Side-chain replacements in a minibinder against a universal stress protein

The target is a universal stress protein family member from Pseudomonadota, possibly a single domain of it: MYFKNLLVAVDGSDHAMKALELAVQLEDKFDSNLHILSVYRHYGMFESSHSLVRPRQELAGPDEALRQIAQEIVDMAAKRAEELGATGIKKVVKRGKAARTILEYSKDKGIDCIVMGKRGIGDGGGGLLGSTSNRVATLAHCTCITVK

The starting design is a 69-residue minibinder: MDITVFLSAELKTRLKRSERVREKLVDVLESYEASSGGPVEVAVRKRPGGRQSVEPLTLEELARLDDLR

Predicted structure:
């Protein structure tokens, strides 16, 4: 009973969508439960200069907008997975740091294989793993597959 | 490289003892290798959850894992 619970992490990048395609093939072969996860985080911590001025999160709109974007990413990924023949998809949106959230969700839900893109949105080109995929591949309790 | 598999020690042990599970995984990975034109890289983690060294394994070696000692 291996590959019972698969997780694919998606962020709207091409690499994540290739990872989704692989995850669907695994789901078909192993009759897996497929979890599609997108993680969003607040812009103020990481998008602008770390100077004295950063947004105070005094408006609920920016956080809700980020959540809605993550939901759209998961919805599109699930639609693509269904087009490829997947069934029984669980769509998940979480707030937090990407790698930490992926690792915590995986342990909490008994994920036995994590599939993700080698690089995500905002990572540069090249052959190196993005920071999120590198951390997950290094620290996961289970098998991890990265796709380019 | 199009695909890298960071294989847990637990899964490696299972693949050595279950031809069925091993063949299913290899079938999926071979399909991607053929379509991408590049090799699938497999890396066996020596420690759960650690950044320690990994040992490389080819897809052919993965397919014959029960013969490797």
């Amino acid at each position: 009973m291996y590959f019972k619970n698969l997780l694919v992490a998606v962020d709207g990048s091409d690499h994540a969508m290739k990872a989704l395609e692989l995850a669907v093939q695994l789901e078909d072969k192993f009759d897996s439960n497929l979890h599609i996860l997108s993680v969003y985080r607040h812009y103020g911590m990481f998008e602008s200069s770390h100077s004295l001025v950063r947004p105070r999160q005094e408006l609920a709109g920016p956080d809700e907008a980020l959540r809605q974007i993550a939901q759209e990413i998961v919805d599109m990924a699930a639609k693509r997975a269904e087009e490829l023949g997947a069934t029984g998809i669980k769509k998940v949106v979480k707030r937090g740091k990407a790698a930490r959230t992926i690792l915590e969700y995986s342990k909490d839900k008994g994920i036995d294989c994590i599939v993700m893109g080698k690089r995500g949105i905002g990572d540069g080109g090249g052959g190196l793993l993005g920071s999120t995929s590198n951390r997950v591949a290094t620290l996961a309790h289970c098998t991890c597959i990265t796709v380019k | 490289m199009d695909i890298t598999v960071f294989l847990s020690a637990e899964l490696k042990t299972r693949l050595k003892r279950s031809e069925r599970v091993r063949e299913k995984l290899v079938d999926v990975l071979e399909s991607y290798e053929a379509s991408s034109g590049g090799p699938v890289e497999v890396a066996v983690r020596k420690r759960p959850g650690g950044r320690q060294s990994v040992e490389p394994l080819t897809l052919e070696e993965l397919a014959r894992l029960d013969d490797l000692r």

The site has two parts. The binder's first strand runs along a target strand, with binder T4 and F6 making backbone hydrogen bonds to target T146 and C144, while R45 reaches over from the binder's second strand. Alongside, the binder's helices cover target F3 and a helical face made of target L22, Q25, L26, K29 and F30. All structures and binding outcomes here are computed, and nothing has been measured. Each variant is compared with the working design, meaning the best one so far.

1. The first variant changes T to V at position 4 and R to M at position 45, and is expected to reduce affinity. Valine keeps the strand pairing with target T146 but has no hydroxyl to bond to target K118. Methionine cannot donate arginine's hydrogen bonds to the backbone of target A137 and C142, and only grazes that region. Either loss of polar contact could be responsible, and the starting design stays.

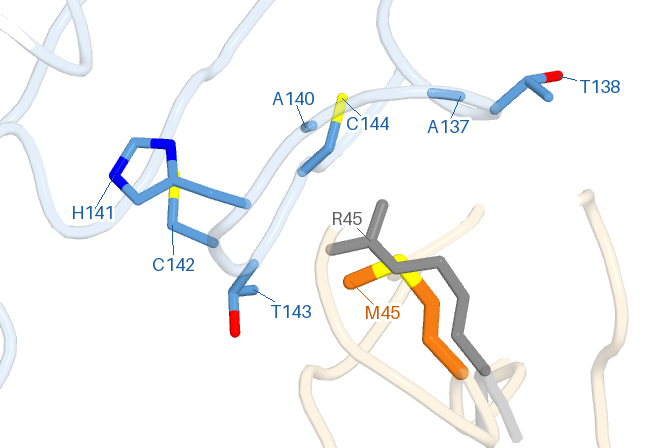
R to M at binder position 45, with the old side chain in gray, the new one in orange, and target residues including A137, A140 and C142 in blue. Dashes in these pictures mark polar contacts in a single prediction; the description keeps to bonds found in a majority of the models.

2. Replacing D with P at position 27 and Y with H at position 32, both in the binder's second helix, is expected to reduce affinity sharply. In the working design, D27 forms a salt bridge with target K29, while Y32 lies against target L22 and Q25 and bonds to the backbone of target E21 and L22. The variant cannot be placed reliably on the target. Proline may disrupt the helix and histidine may fall short of tyrosine's reach, but their effects cannot be separated.

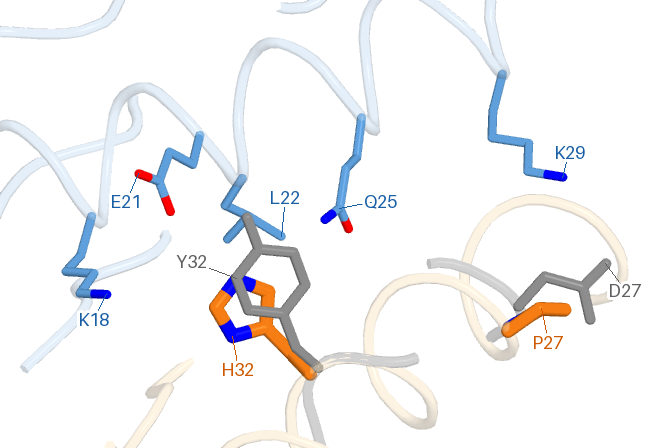
D to P at binder position 27 and Y to H at position 32, with target E21, L22, Q25 and K29.

3. With F to L at position 6, in the first strand, predicted affinity falls. The backbone bond to target C144 survives, but leucine loses the ring's packing against target A137, C144 and T146. Binder S8 also loses a hydrogen bond to target T143, and new contacts from binder R14 and L15 to target Y2 do not compensate. This surface seems to suit a broad, flat ring better than a branched side chain.

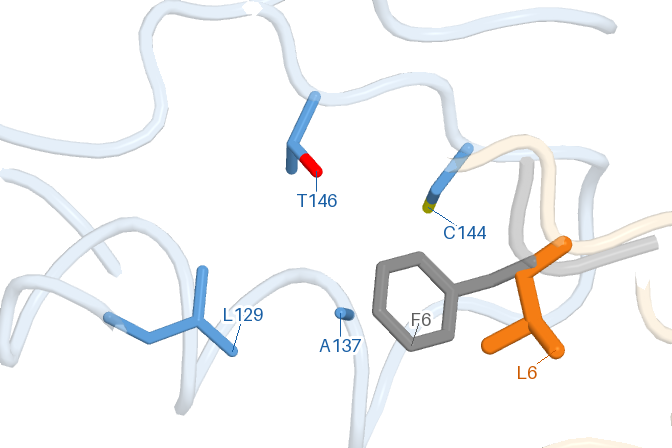
F to L at binder position 6, among target L129, A137, C144 and T146.

4. Next come S to N at position 8 and K to W at position 24, which together are expected to reduce affinity greatly. Binder S8, in the loop after the first strand, touches target C142 and hydrogen-bonds to target T143. Binder K24, in the second helix, rests on target K29 and F30. No dependable bound arrangement emerges for the variant. Both new residues are bulkier, so crowding at either place is plausible.

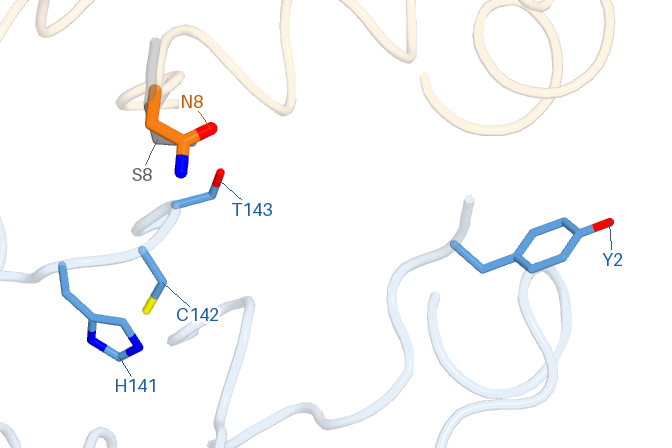
S to N at binder position 8, near target Y2, H141, C142 and T143.

5. On its own, R to L at position 45 is expected to reduce affinity. The hydrogen bonds to the backbone of target A137 and C142 give way to a faint contact with A137, and binder I3 loses its packing on target V147. Exposed backbone carbonyls probably call for a long hydrogen-bond donor here, which neither leucine nor the earlier methionine supplies.

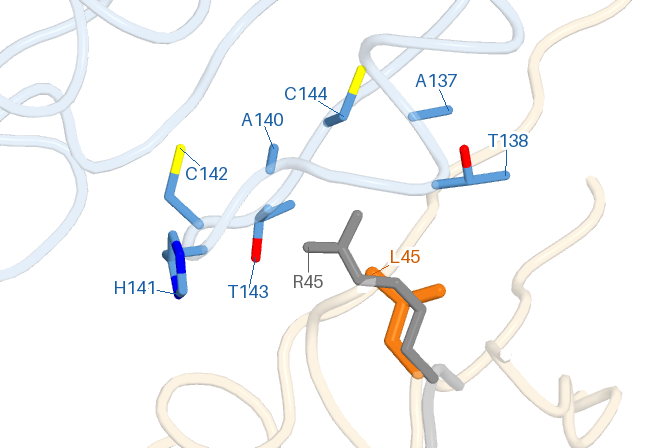
R to L at binder position 45, beside target A137, A140 and C142.

6. Changing I to T at position 3, just before the first strand, is expected to enhance affinity. Isoleucine contacts target L22 and V147. Threonine gives up the former, keeps the latter and adds a hydrogen bond to the backbone of target K148. The neighbors adjust too: binder M1 settles against target K118 and G127, and binder D2 trades its backbone bond with target K148 for one to target K118. A small branched residue with a hydroxyl apparently suits this partly polar end of the site. The variant becomes the working design.

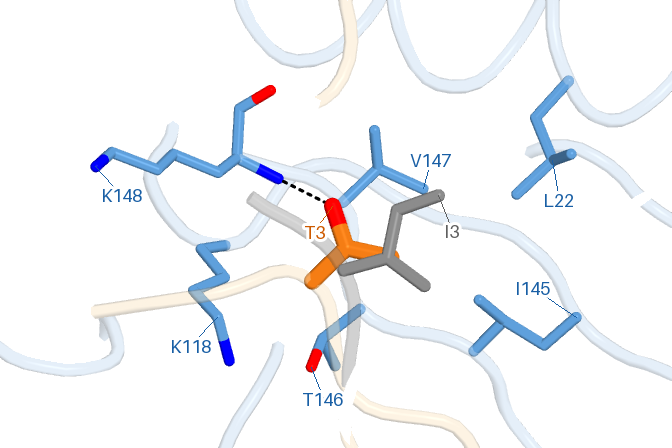
I to T at binder position 3, with target L22, K118, V147 and K148.

7. In the first helix, L to S at position 11 and R to A at position 14 leave expected affinity about the same. Serine exchanges leucine's packing on target F3 and T143 for a hydrogen bond to T143. Alanine still touches target Y2, without arginine's hydrogen bond. Elsewhere, binder M1 gains a backbone bond with target G127 and binder V21 meets target F30, while binder T4 and S8 lose bonds to target K118 and T143. The gains and losses may cancel, and neither replacement is kept.

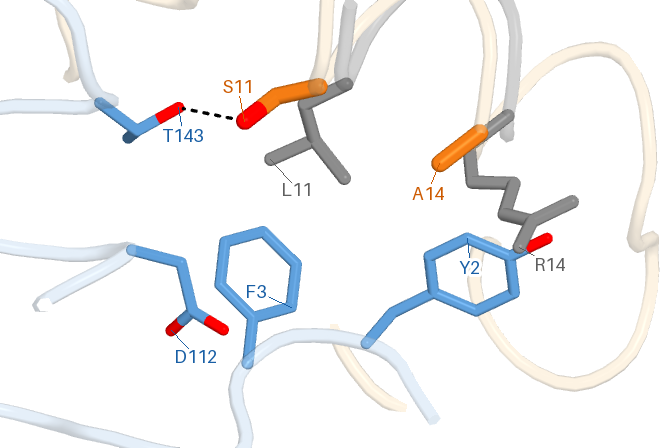
L to S at binder position 11 and R to A at position 14, with target Y2, F3 and T143.

8. For L to E at position 7 with R to F at position 51, a large drop in affinity is predicted. Binder L7, in the first strand, only brushes target T143, and binder R51, in a loop, is similarly marginal at target T138. The variant's placement is uncertain, and such slight original contacts do not explain why. A charge beside the paired strands or a disturbed binder fold could contribute.

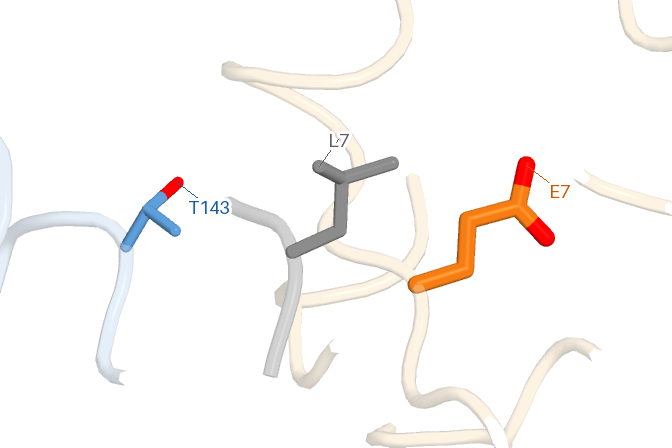
L to E at binder position 7 near target T143, with the variant laid onto the working design's pose.

9. Replacing S with R at position 35, in the second helix, makes little difference to expected affinity. Serine has no consistent target contact, and arginine merely skims target E21 and Q25, while binder T4 loses its bond to target K118. An opposite charge nearby does not guarantee a salt bridge. The working design keeps serine.

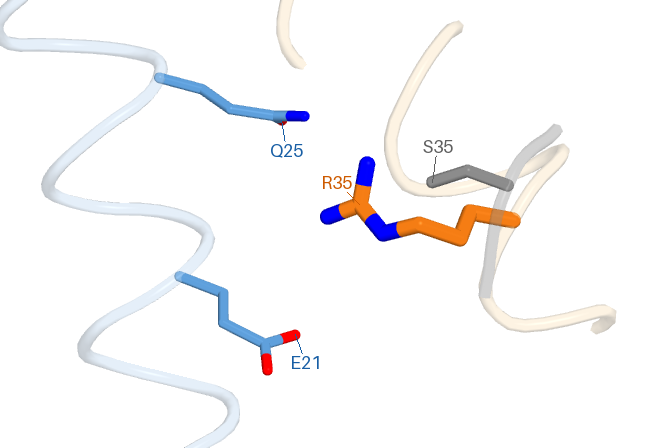
S to R at binder position 35, with target E21 and Q25.

10. R to V at position 14 is expected to leave affinity essentially unchanged. Valine stays against target Y2 but cannot hydrogen-bond to it. As with alanine earlier, this suggests that arginine's bond adds little, perhaps because water competes for it. The replacement is not carried forward.

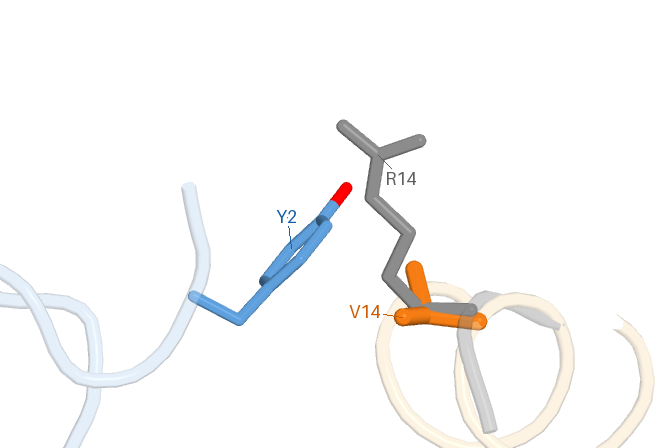
R to V at binder position 14, next to target Y2.

11. A lone change of L to F at position 7 is expected to reduce affinity substantially. The ring makes fuller contact with target T143 than leucine does, but binder F6 comes off target T146, binder S8 loses a bond to target T143, and binder M1 leaves target G127. The larger residue may push the strand out of its best fit. Taken with the glutamate variant, this suggests that L7 matters more than its faint contact implies.

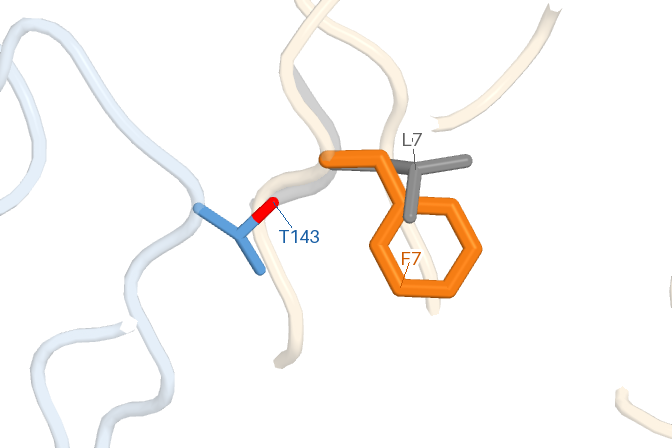
L to F at binder position 7, next to target T143.

12. With V to E at position 5, expected affinity falls steeply. Valine sits within the paired strand, against target I145, and the variant has no trustworthy bound model. Glutamate likely puts a charge against a nonpolar side chain, and it also favors strand structure less than valine does.

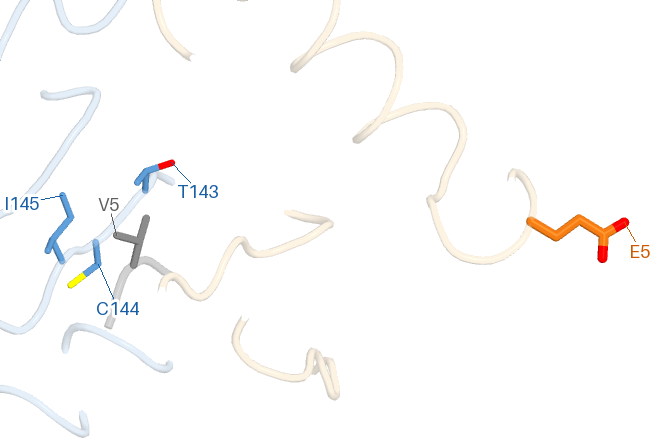
V to E at binder position 5, overlaid on the working design's pose, with target T143, C144 and I145.

13. Combining M to D at position 1 with V to F at position 21 has no clear effect on predicted affinity. At the binder's tip, methionine's packing on target K118, G127 and L128 gives way to glancing contacts. In the second helix, phenylalanine extends valine's contact with target Y2 to target F3 and F30, while binder R45 loses its bond to target C142. Better aromatic packing may offset the losses, but neither replacement is tested alone or kept.

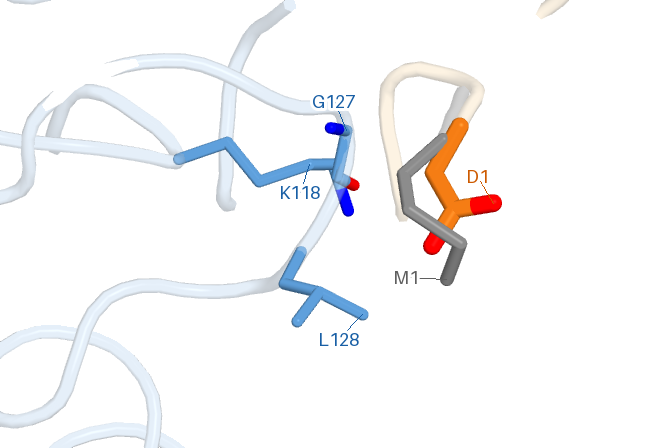
M to D at binder position 1, with target K118, G127 and L128.

14. After F to Y at position 6, affinity is expected to hold steady. Tyrosine reproduces the packing on target A137, C144 and T146 and the backbone bond to C144. Set against the leucine variant, this points to the ring as the useful feature, with the hydroxyl simply tolerated. The working design is unchanged.

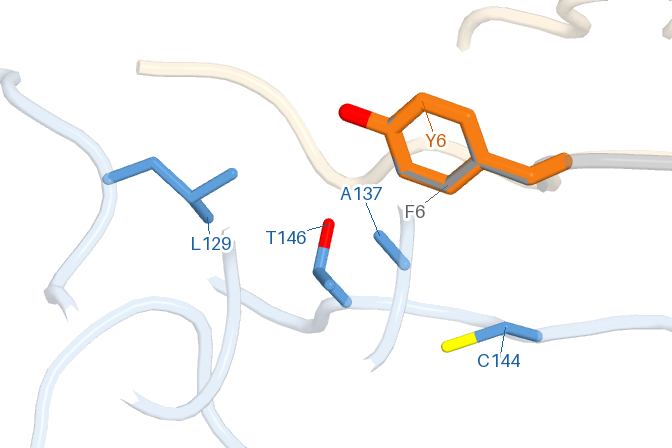
F to Y at binder position 6, among target L129, A137, C144 and T146.

15. Pairing F to Y at position 6 with K to A at position 24 also leaves expected affinity about level. Tyrosine again preserves the ring's contacts, and alanine touches target K29 and F30 as lysine does. Position 24 seems to need neither length nor charge to meet this helix. The pair is not adopted.

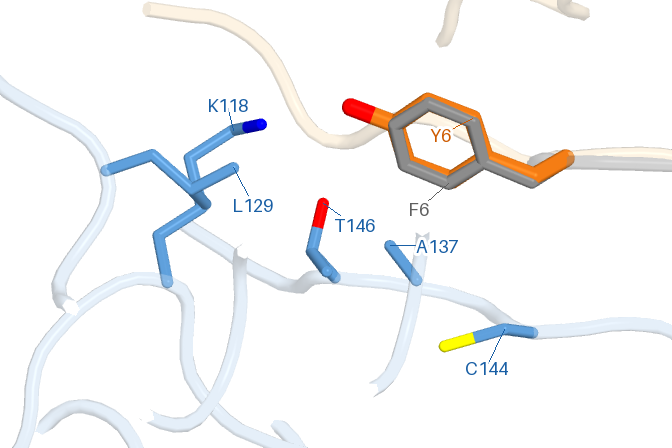
F to Y at binder position 6, with target K118, L129, A137, C144 and T146.

16. Pairing F to Y at position 6 with R to Y at position 14 is expected to enhance affinity. Binder Y6 keeps the established contacts, and binder Y14 lies against target Y2 without arginine's hydrogen bond. Binder L11 now also reaches target Y2, and binder V21 shifts from there to target F30, although binder S8 loses its packing on target C142 and its side-chain bond to target T143. Since Y6 alone is neutral, the gain plausibly comes from Y14 helping nonpolar residues gather around target Y2, but it may need both tyrosines. Both enter the working design.

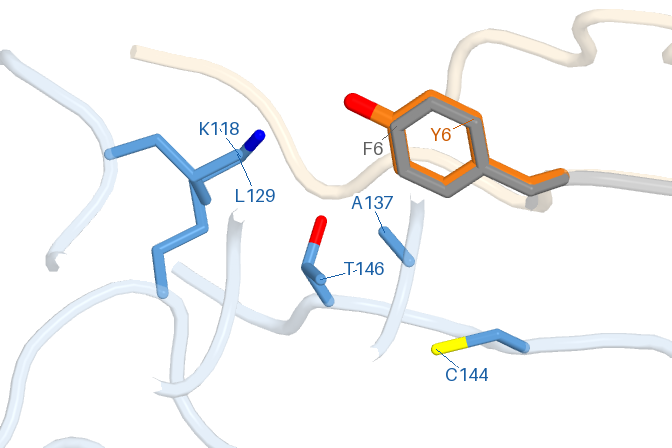
F to Y at binder position 6, shown near target K118, A137, C144 and T146.

17. L to P at position 11, together with R to L at position 45, is expected to reduce affinity severely. Proline touches target C142 in place of leucine's contacts with target Y2, F3 and T143. Binder L45 loses the bonds to the backbone of target A137, A140 and C142, and binder T3 and S8 lose theirs to target K148 and T143. L45 is already unfavorable alone in an earlier design, and proline probably adds to the damage by distorting the first helix.

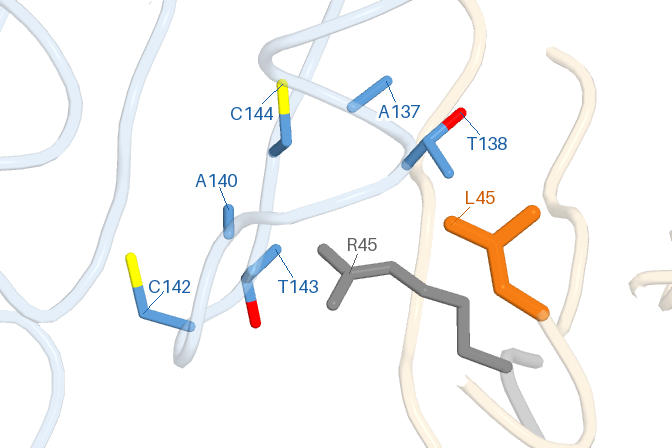
R to L at binder position 45, with target A137, T138, A140 and C142.

18. Changing V to Q at position 5 brings a large predicted reduction in affinity. Valine's fit against target I145 is replaced by a complex too uncertain to interpret. Glutamine is uncharged yet fares as glutamate does, so charge alone is an unlikely explanation. The position appears to need a compact, nonpolar strand former.

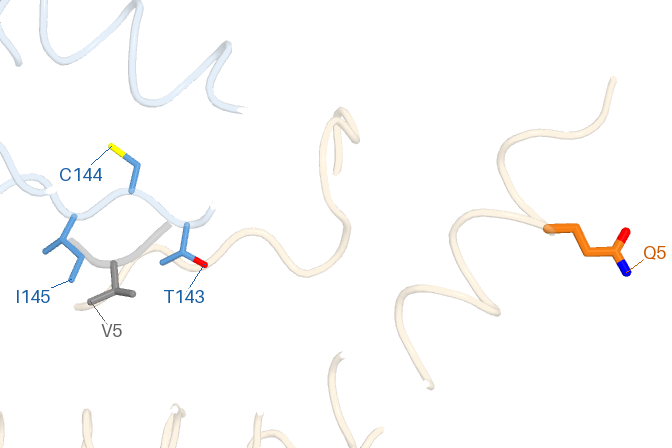
V to Q at binder position 5, superimposed on the working design's pose, with target T143, C144 and I145.

The best design overall is variant 16, which carries I to T at position 3, F to Y at position 6 and R to Y at position 14. Its interface is modelled with confidence, and its expected affinity is far higher than that of the starting design.

Its sequence is: MDTTVYLSAELKTYLKRSERVREKLVDVLESYEASSGGPVEVAVRKRPGGRQSVEPLTLEELARLDDLR

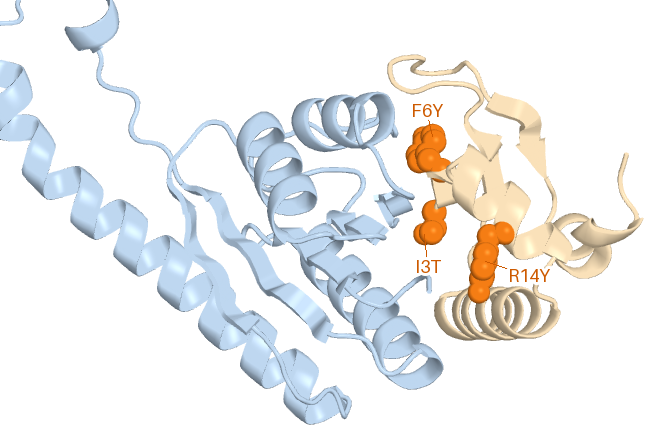
The whole final complex, with the target in pale blue, the binder in pale orange and the side chains that differ from the start as orange spheres.

The predictions favor a binder that pairs a strand with target C144 to T146 and fits the surrounding side chains closely. That means threonine at binder position 3 to touch target V147 and bond to the backbone of target K148, valine at 5 against target I145, phenylalanine or tyrosine at 6 over target A137, C144 and T146, and leucine retained at 7. Arginine at binder position 45 supplies hydrogen bonds to the target backbone at A137, A140 and C142.

On the helical side, they favor tyrosine at binder position 14 against target Y2, at least alongside binder Y6. Binder L25, V28 and Y32 cover target F3, L26 and L22, and binder D27 pairs with target K29, though none of these is tested alone. Binder positions 1, 21, 24 and 35 tolerate some change. The things to avoid are long polar residues at 5, loss of the ring at 6, an aromatic at 7 and nonpolar residues at 45. Proline in either contacting helix also looks unfavorable, although that evidence comes only from paired replacements.